The target was a chromosome segregation ATPase.

Target sequence: MPARELQEQLNTLREHREINPPMSESEREDLHELMQQIETKIQLEQATHEQDSSLADGVNLAVERFELEHPTIAGTLRNIVQTLGNIGV

Starting binder: SRARRIRLIESLMRASAGLIVELQGMLANAKPGEMSEEMRQATPEIVDNLQRLYALLERKLAAQ

Predicted complex (target, then binder):
């Protein structure tokens, strides 16, 4: 699930808590745990997305390094970069 | 389509694994003059990037 959608769900829960405060300590603890789980998923999704972008950049830079000495390898790396773009990385 | 996306991911995994093996072989077996010192120093970083890319692709495939 994209981080933006998770952030929207978290914002909705925060608004609900402000309008409808928990009536029991158990309900408060359950809501707190849910919000923490969502926040953790947002951080994981964001880290995964940033890692994906960094890896694509690293492969693209490798094309430049191999172009002169190993053009066949550079061609394969270039195809990898293009295909990564096609699947949204 | 989902099927096309899966085939693309699998193709990338095969290409990445093949390059990892080839580059590791070059590092282990290159004779003097077959690989510049600049390339010898850069290639381990590229292998690391490809290994990380392979792991990412595994996660994307599992999410399909």
């Amino acid at each position: 699930m994209p981080a933006r959608e998770l952030q929207e769900q978290l914002n909705t829960l925060r608004e609900h808590r402000e309008i409808n405060p928990p009536m029991s300590e158990s309900e408060r603890e359950d809501l707190h745990e849910l919000m923490q789980q969502i926040e953790t998923k947002i951080q994981l999704e964001q880290a995964t997305h940033e890692q994906d972008s960094s890896l694509a950049d690293g492969v693209n830079l490798a094309v430049e390094r191999f172009e002169l000495e190993h053009p066949t390898i550079a061609g394969t790396l270039r195809n990898i970069v293009q295909t990564l773009g096609n699947i949204g990385v | 389509s989902r099927a096309r996306r899966i085939r693309l991911i699998e193709s990338l995994m095969r290409a990445s694994a093949g390059l990892i093996v080839e580059l590791q072989g070059m590092l282990a077996n290159a004779k003097p003059g077959e690989m510049s010192e600049e390339m010898r120093q850069a290639t381990p970083e590229i292998v690391d990037n490809l290994q990380r890319l392979y792991a990412l692709l595994e996660r994307k495939l599992a999410a399909q």

All structures and effects on binding reported here were computed, and none was measured in an experiment.

## Step 1: E22->M

Binder E22, in helix 1, lay against target I73 and was changed to methionine. Predicted binding was weaker, so the starting design remained the reference, the best design so far. The variant could not be placed reliably on the target, leaving no contacts to explain the loss.

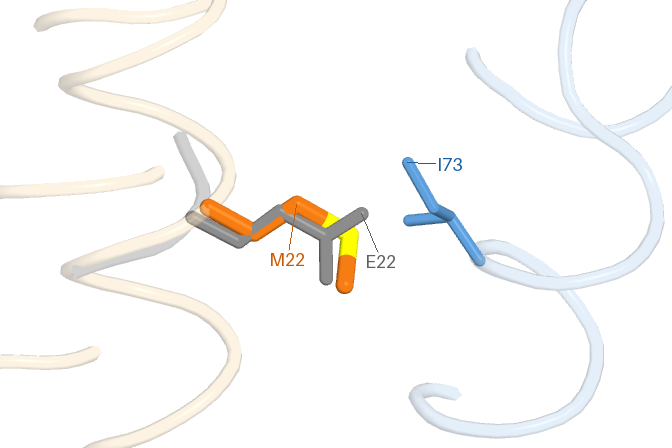
E22->M beside target I73, with the old side chain in gray, the new one in orange and the target in blue. Here and below, any dashes link polar atoms that lie close in one sampled model; the text follows the consensus of the predictions, so the two can differ.

## Step 2: L12->A + V21->I + A42->D

In binder helix 1, L12 touched target I80, T83, L84 and I87, while V21 had no lasting contact. In helix 2, A42 rested on target R65. The variant came out ahead in the prediction and became the reference.

A12 retained only target T83, I21 stayed off the interface, and D42 formed a salt bridge with target R65. Binder L8, I9 and L50 gained contacts with target N86, I87 and L77, respectively. The smaller residue at 12 may have let the helices settle differently, but no change was tested alone.

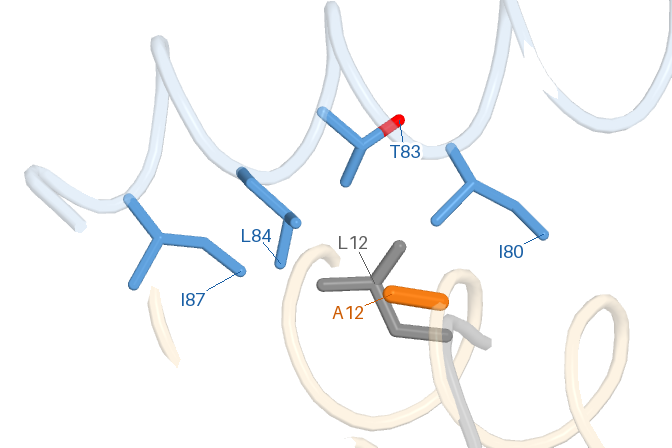
L12->A with target I80, T83, L84 and I87.

## Step 3: A15->Q + D42->A

Binder A15 touched target I80, and D42, now returned to alanine, had been paired with target R65. Predicted binding was stronger, and both changes were carried forward.

Q15 still met target I80 and A42 still met target R65, although the salt bridge was gone and binder M39 lost a contact with target E69. That bridge was evidently dispensable. Glutamine may have covered the target helix better than alanine, though its share of the gain was not isolated.

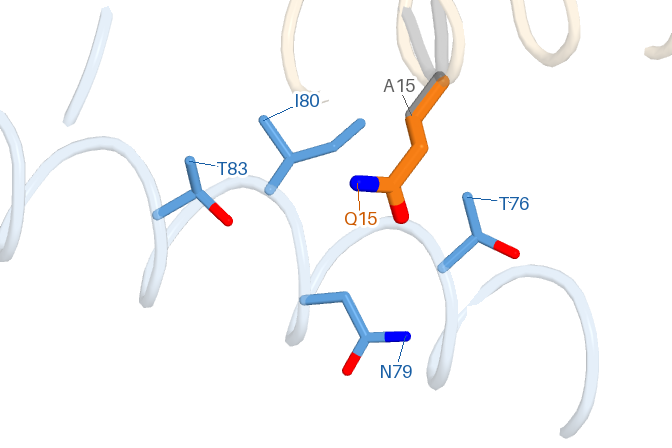
A15->Q with target T76, N79, I80 and T83.

## Step 4: E34->T

E34, in the binder loop, only grazed target H70. With threonine there, predicted binding was essentially unchanged, and the reference was kept. T34 made the same marginal contact, suggesting that the charge and length of this side chain mattered little.

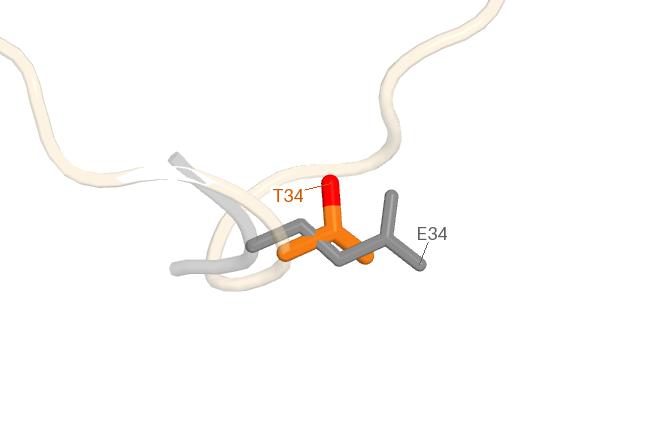
E34->T, with no target residue near enough to be shown.

## Step 5: E37->P + M39->G

Both changes fell early in binder helix 2, where E37 had no persistent target contact and M39 lay against target R65 and F66. The variant came out far behind in the prediction and was set aside.

No dependable model of the complex emerged. Glycine removes methionine's nonpolar side chain and favors helix fraying, while proline restricts the backbone, so either lost packing or a distorted helix could have been responsible.

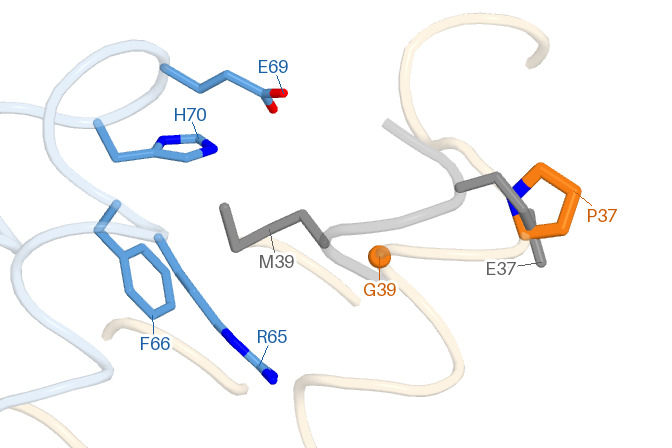
M39->G and E37->P with target R65, F66, E69 and H70.

## Step 6: L23->K + L50->A + L57->E

Three binder leucines were replaced: L23 had contacted target F66 and I73, L50 target L77, and L57 target L84. Predicted binding was much weaker, and the reference stood.

The variant's position on the target was uncertain. Two charges and a shortened side chain probably suited this nonpolar surface poorly, although their effects could not be separated.

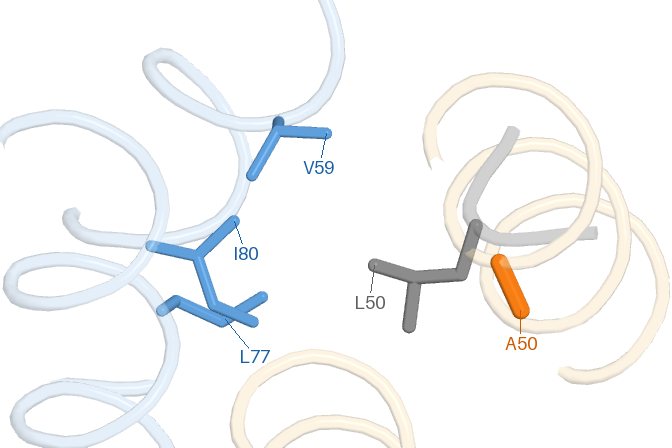
L50->A with target V59, L77 and I80.

## Step 7: R52->V + L57->Y + K60->V

In binder helix 2, R52 touched target L55 and L57 touched target L84, while K60 formed a salt bridge with target D52 and rested on target V89. This combination fell far behind in the prediction and was not kept.

V52 and V60 preserved the nonpolar contacts, but the salt bridge disappeared. Y57 lay against target T83, L84 and I87 and hydrogen-bonded to the backbone of I80 and L84, and binder L53 reached target L55. The lost charge pair or the cost of accommodating tyrosine may have outweighed these additions.

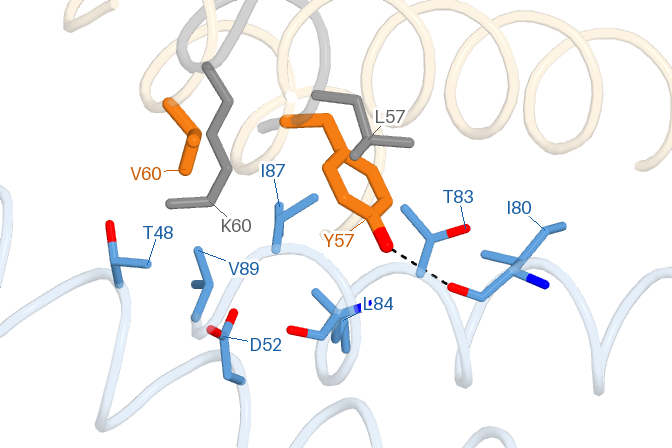
L57->Y and K60->V with target D52, I80, T83, L84, I87 and V89.

## Step 8: Q15->F

Binder Q15, which contacted target I80, was changed to phenylalanine. Predicted binding weakened, so glutamine stayed. F15 touched target N79 as well as I80, and the contacts alone did not explain the loss. A rigid ring may have suited this partly polar site less well than a flexible amide.

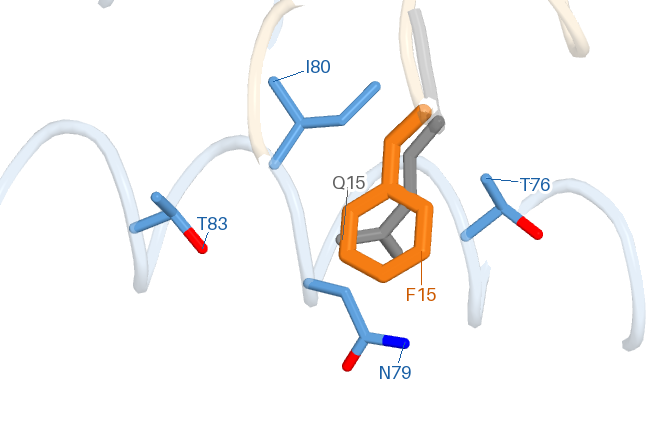
Q15->F with target T76, N79, I80 and T83.

## Step 9: R5->Y + S16->T + L53->M

Binder R5 lay against target I87 and hydrogen-bonded to its backbone, S16 brushed target I80, and L53 contacted target L84. The prediction put the variant behind the reference, which was retained.

Y5 kept the packing without the hydrogen bond, T16 remained marginal, and M53 added target L55. Binder L23 lost target I73, and binder L57 lost target L84. The missing hydrogen bond and disturbed leucine packing were both plausible causes.

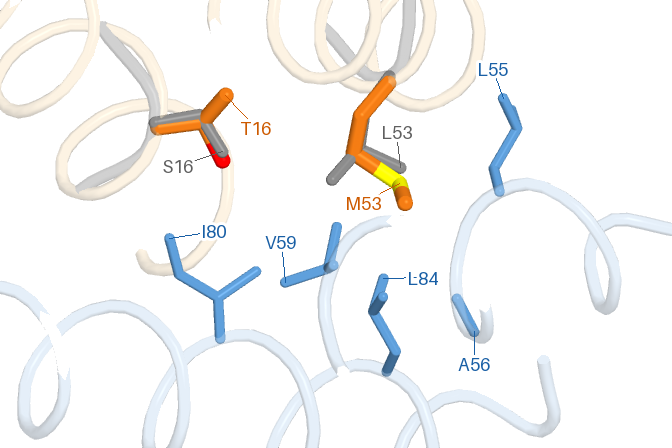
L53->M and S16->T with target L55, A56, V59, I80 and L84.

## Step 10: L19->F

L19, in binder helix 1, sat against target I73, T76 and L77. Phenylalanine made predicted binding much weaker and was rejected. No reliable binding arrangement was found, possibly because the ring was too large for the space that leucine had occupied against the target helix.

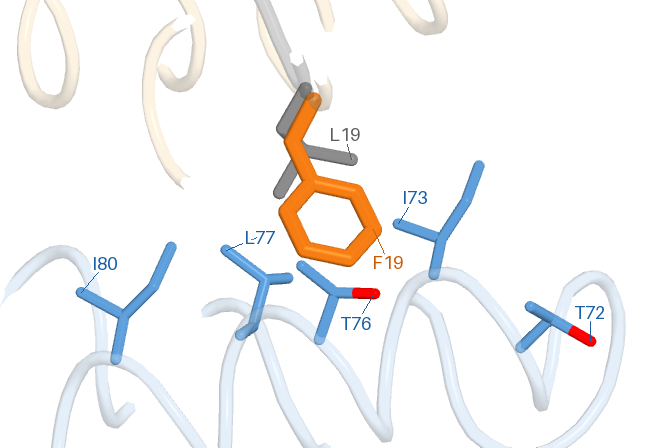
L19->F with target T72, I73, T76, L77 and I80.

## Step 11: E34->N + N49->Y

Both binder residues made only glancing contacts, E34 with target H70 and N49, in helix 2, with target L55 and G58. The pair came out behind in the prediction and was dropped.

N34 had no stable contact, while Y49 settled on target G58. Binder E45 gained a salt bridge with target R65, but binder L50 lost target L77. The tyrosine may have altered how helix 2 sat in this variant, though the contacts gave no clear cause.

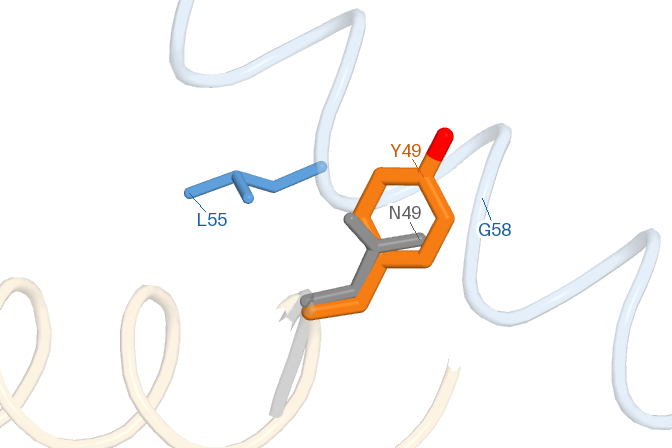
N49->Y with target L55 and G58.

## Step 12: L19->S + L56->R

Binder L19 contacted target I73, T76 and L77, and L56, in helix 2, contacted target D52 and L55. The variant came out about level in the prediction, leaving the reference in place.

S19 only skimmed target T76, L77 and I80. R56 touched target T48, D52 and L55 and formed a salt bridge with D52. Binder N49 gained a hydrogen bond to the backbone of target L55, while binder R52 and K60 lost target L55 and V89, respectively. The new polar interactions may have offset the reduced packing.

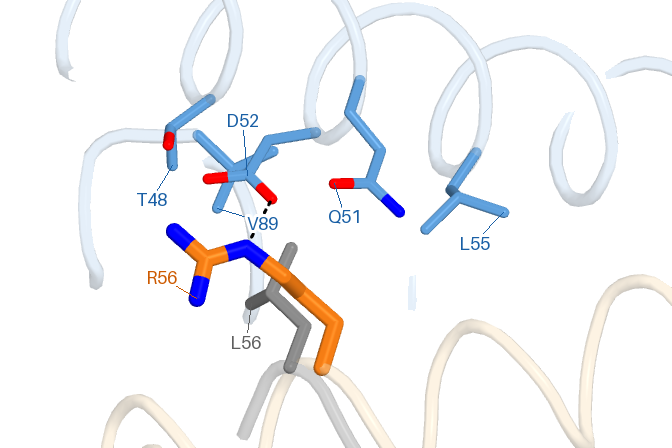
L56->R with target T48, Q51, D52, L55 and V89.

## Step 13: R52->Y + K60->N

Binder R52 rested on target L55, and K60 both paired with target D52 and touched target V89. Predicted binding was far weaker, and neither change was kept.

The complex could not be modelled with confidence. As in step 7, two positive charges were removed near target D52, which suggested that charge mattered there without showing which position mattered more.

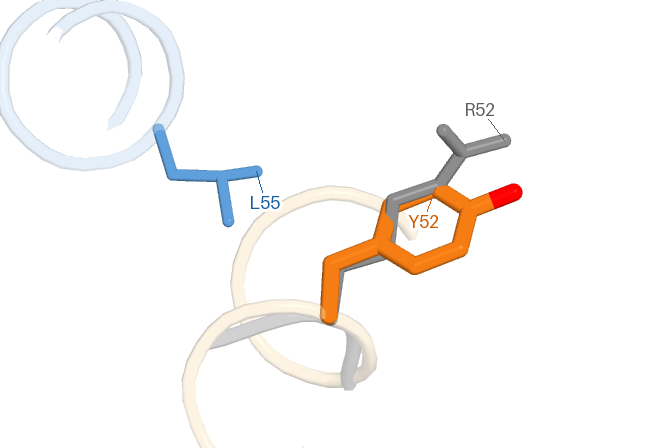
R52->Y with target L55.

## Step 14: I46->L

I46, in binder helix 2, lay against target A62 and F66 and was changed to its isomer leucine. Predicted binding strengthened, and the variant became the reference.

L46 kept both contacts and also reached target L77. Binder E38 gained a salt bridge with target R65, and binder M39 exchanged target R65 for E69 and H70. Binder L23 lost target I73, and binder L50 lost target L77. Moving the side-chain branch one carbon outward probably gave a better fit to this nonpolar patch.

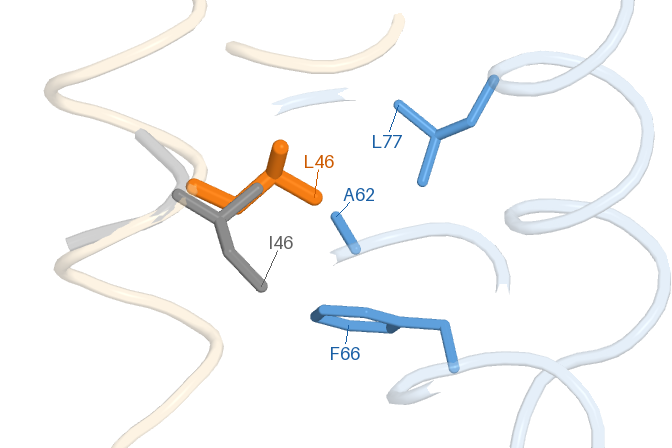
I46->L with target A62, F66 and L77.

## Step 15: L19->S + L23->V + S36->V

Binder L19 touched target I73, T76 and L77, L23 touched target F66, and S36, in the loop, hydrogen-bonded to target E69. The variant finished far behind in the prediction and was discarded.

It had no well-defined placement. Two nonpolar side chains were shortened and a hydrogen-bonding hydroxyl removed, presumably without the compensation that may have accompanied S19 in step 12.

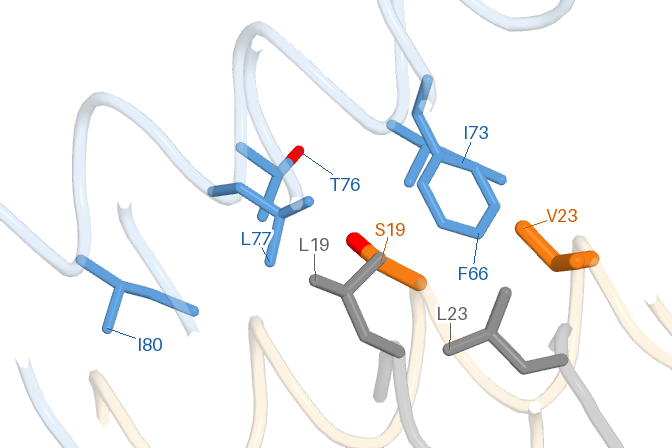
L19->S and L23->V with target F66, I73, T76, L77 and I80.

## Step 16: Q15->K + N49->Y

Binder Q15 contacted target I80, while N49 lightly touched target L55, G58 and V59. Predicted binding stayed about the same, and the reference was unchanged.

K15 kept target I80, and Y49 lay against target L55 and G58. The binder shifted, bringing its R52 to target H49 and its L56 and R59 to target E50. Y49 had been part of a loss in step 11, but both the accompanying change and the reference differed here, so its own effect remained unresolved.

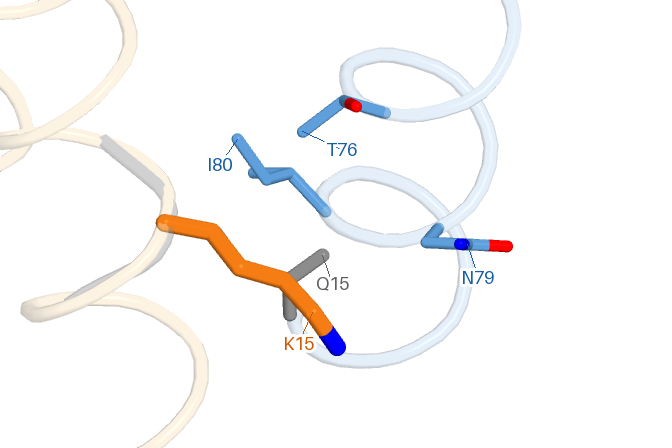
Q15->K with target T76, N79 and I80.

## Step 17: E22->A + L57->A

Binder E22 and L57, which touched target I73 and L84, respectively, were both shortened to alanine. Predicted binding was weaker, and the changes were not adopted.

Neither alanine held a contact with the target. Binder L8 also lost target N86, and binder A12 lost target T83. The longer side chains probably supplied packing that helped seat the rest of the binder.

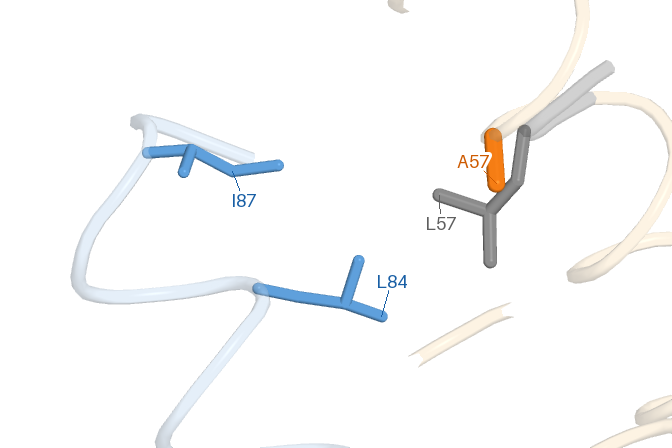
L57->A with target L84 and I87.

## Step 18: S16->K + L53->M

Binder S16 made a faint contact with target I80, and L53 rested on target L84. The prediction placed this variant far behind, so the reference was kept.

No trustworthy arrangement of the complex was obtained. M53 had also appeared in the smaller loss of step 9 and may have contributed to both. A long, charged lysine close to nonpolar target I80 could have added to the cost.

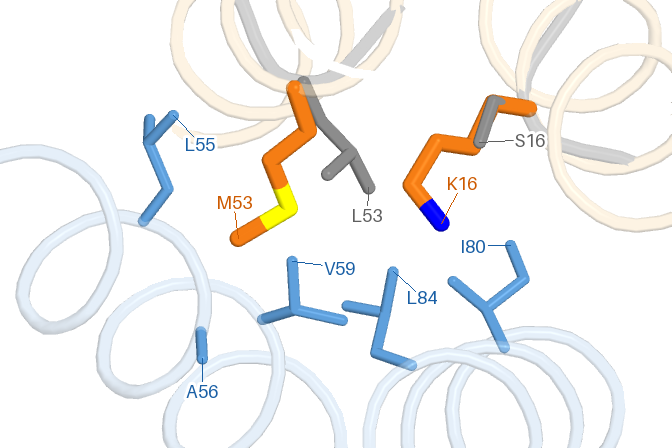
L53->M and S16->K with target L55, A56, V59, I80 and L84.

## Final design and target preferences

The best design was the variant from step 14: SRARRIRLIESAMRQSAGLIIELQGMLANAKPGEMSEEMRQATPELVDNLQRLYALLERKLAAQ

It differed from the start by L12->A + A15->Q + V21->I + I46->L. Its predicted binding was much stronger than that of the start, and its interface was modelled with confidence. Of these changes, only I46->L was tested alone.

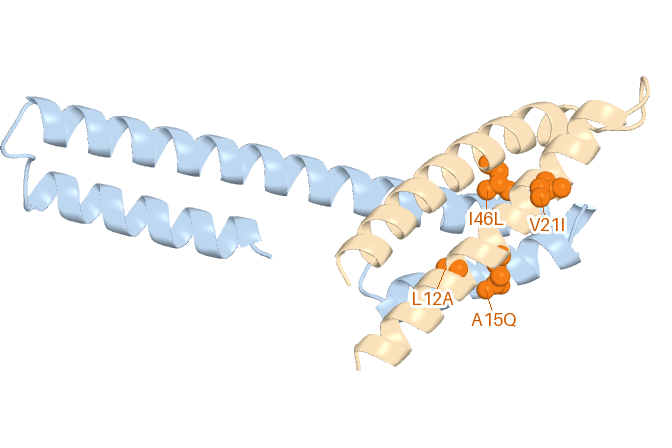
The final complex, with the target in pale blue, the binder in pale orange and the side chains that differ from the start as orange spheres.

The predictions favored a largely aliphatic binder face against the target's nonpolar helices. Binder L19, L23, M39 and L46 together covered target F66, I73 and L77, while binder L8, I9, L53 and L57 covered target L84 and I87. Leucine was preferred to isoleucine at binder position 46. Alanine at 12 and glutamine at 15, facing target T83 and I80, were favored within combined changes.

Polar contacts bordered this face. Binder S36 hydrogen-bonded to target E69, and binder E38 and E45 paired with target R65, with no need for an acid at 42. The predictions also favored keeping positive charge near target D52, since both variants that replaced binder R52 and K60 together fell far behind.

The clearest things to avoid in the binder, on these predictions, were phenylalanine at 19 or 15 and methionine at 22. Combinations that shortened or charged L23 and L57, put glycine at 39 with proline at 37, or enlarged S16 alongside methionine at 53 were also disfavored. Added contacts did not reliably strengthen predicted binding, and side-chain fit appeared to matter more than size.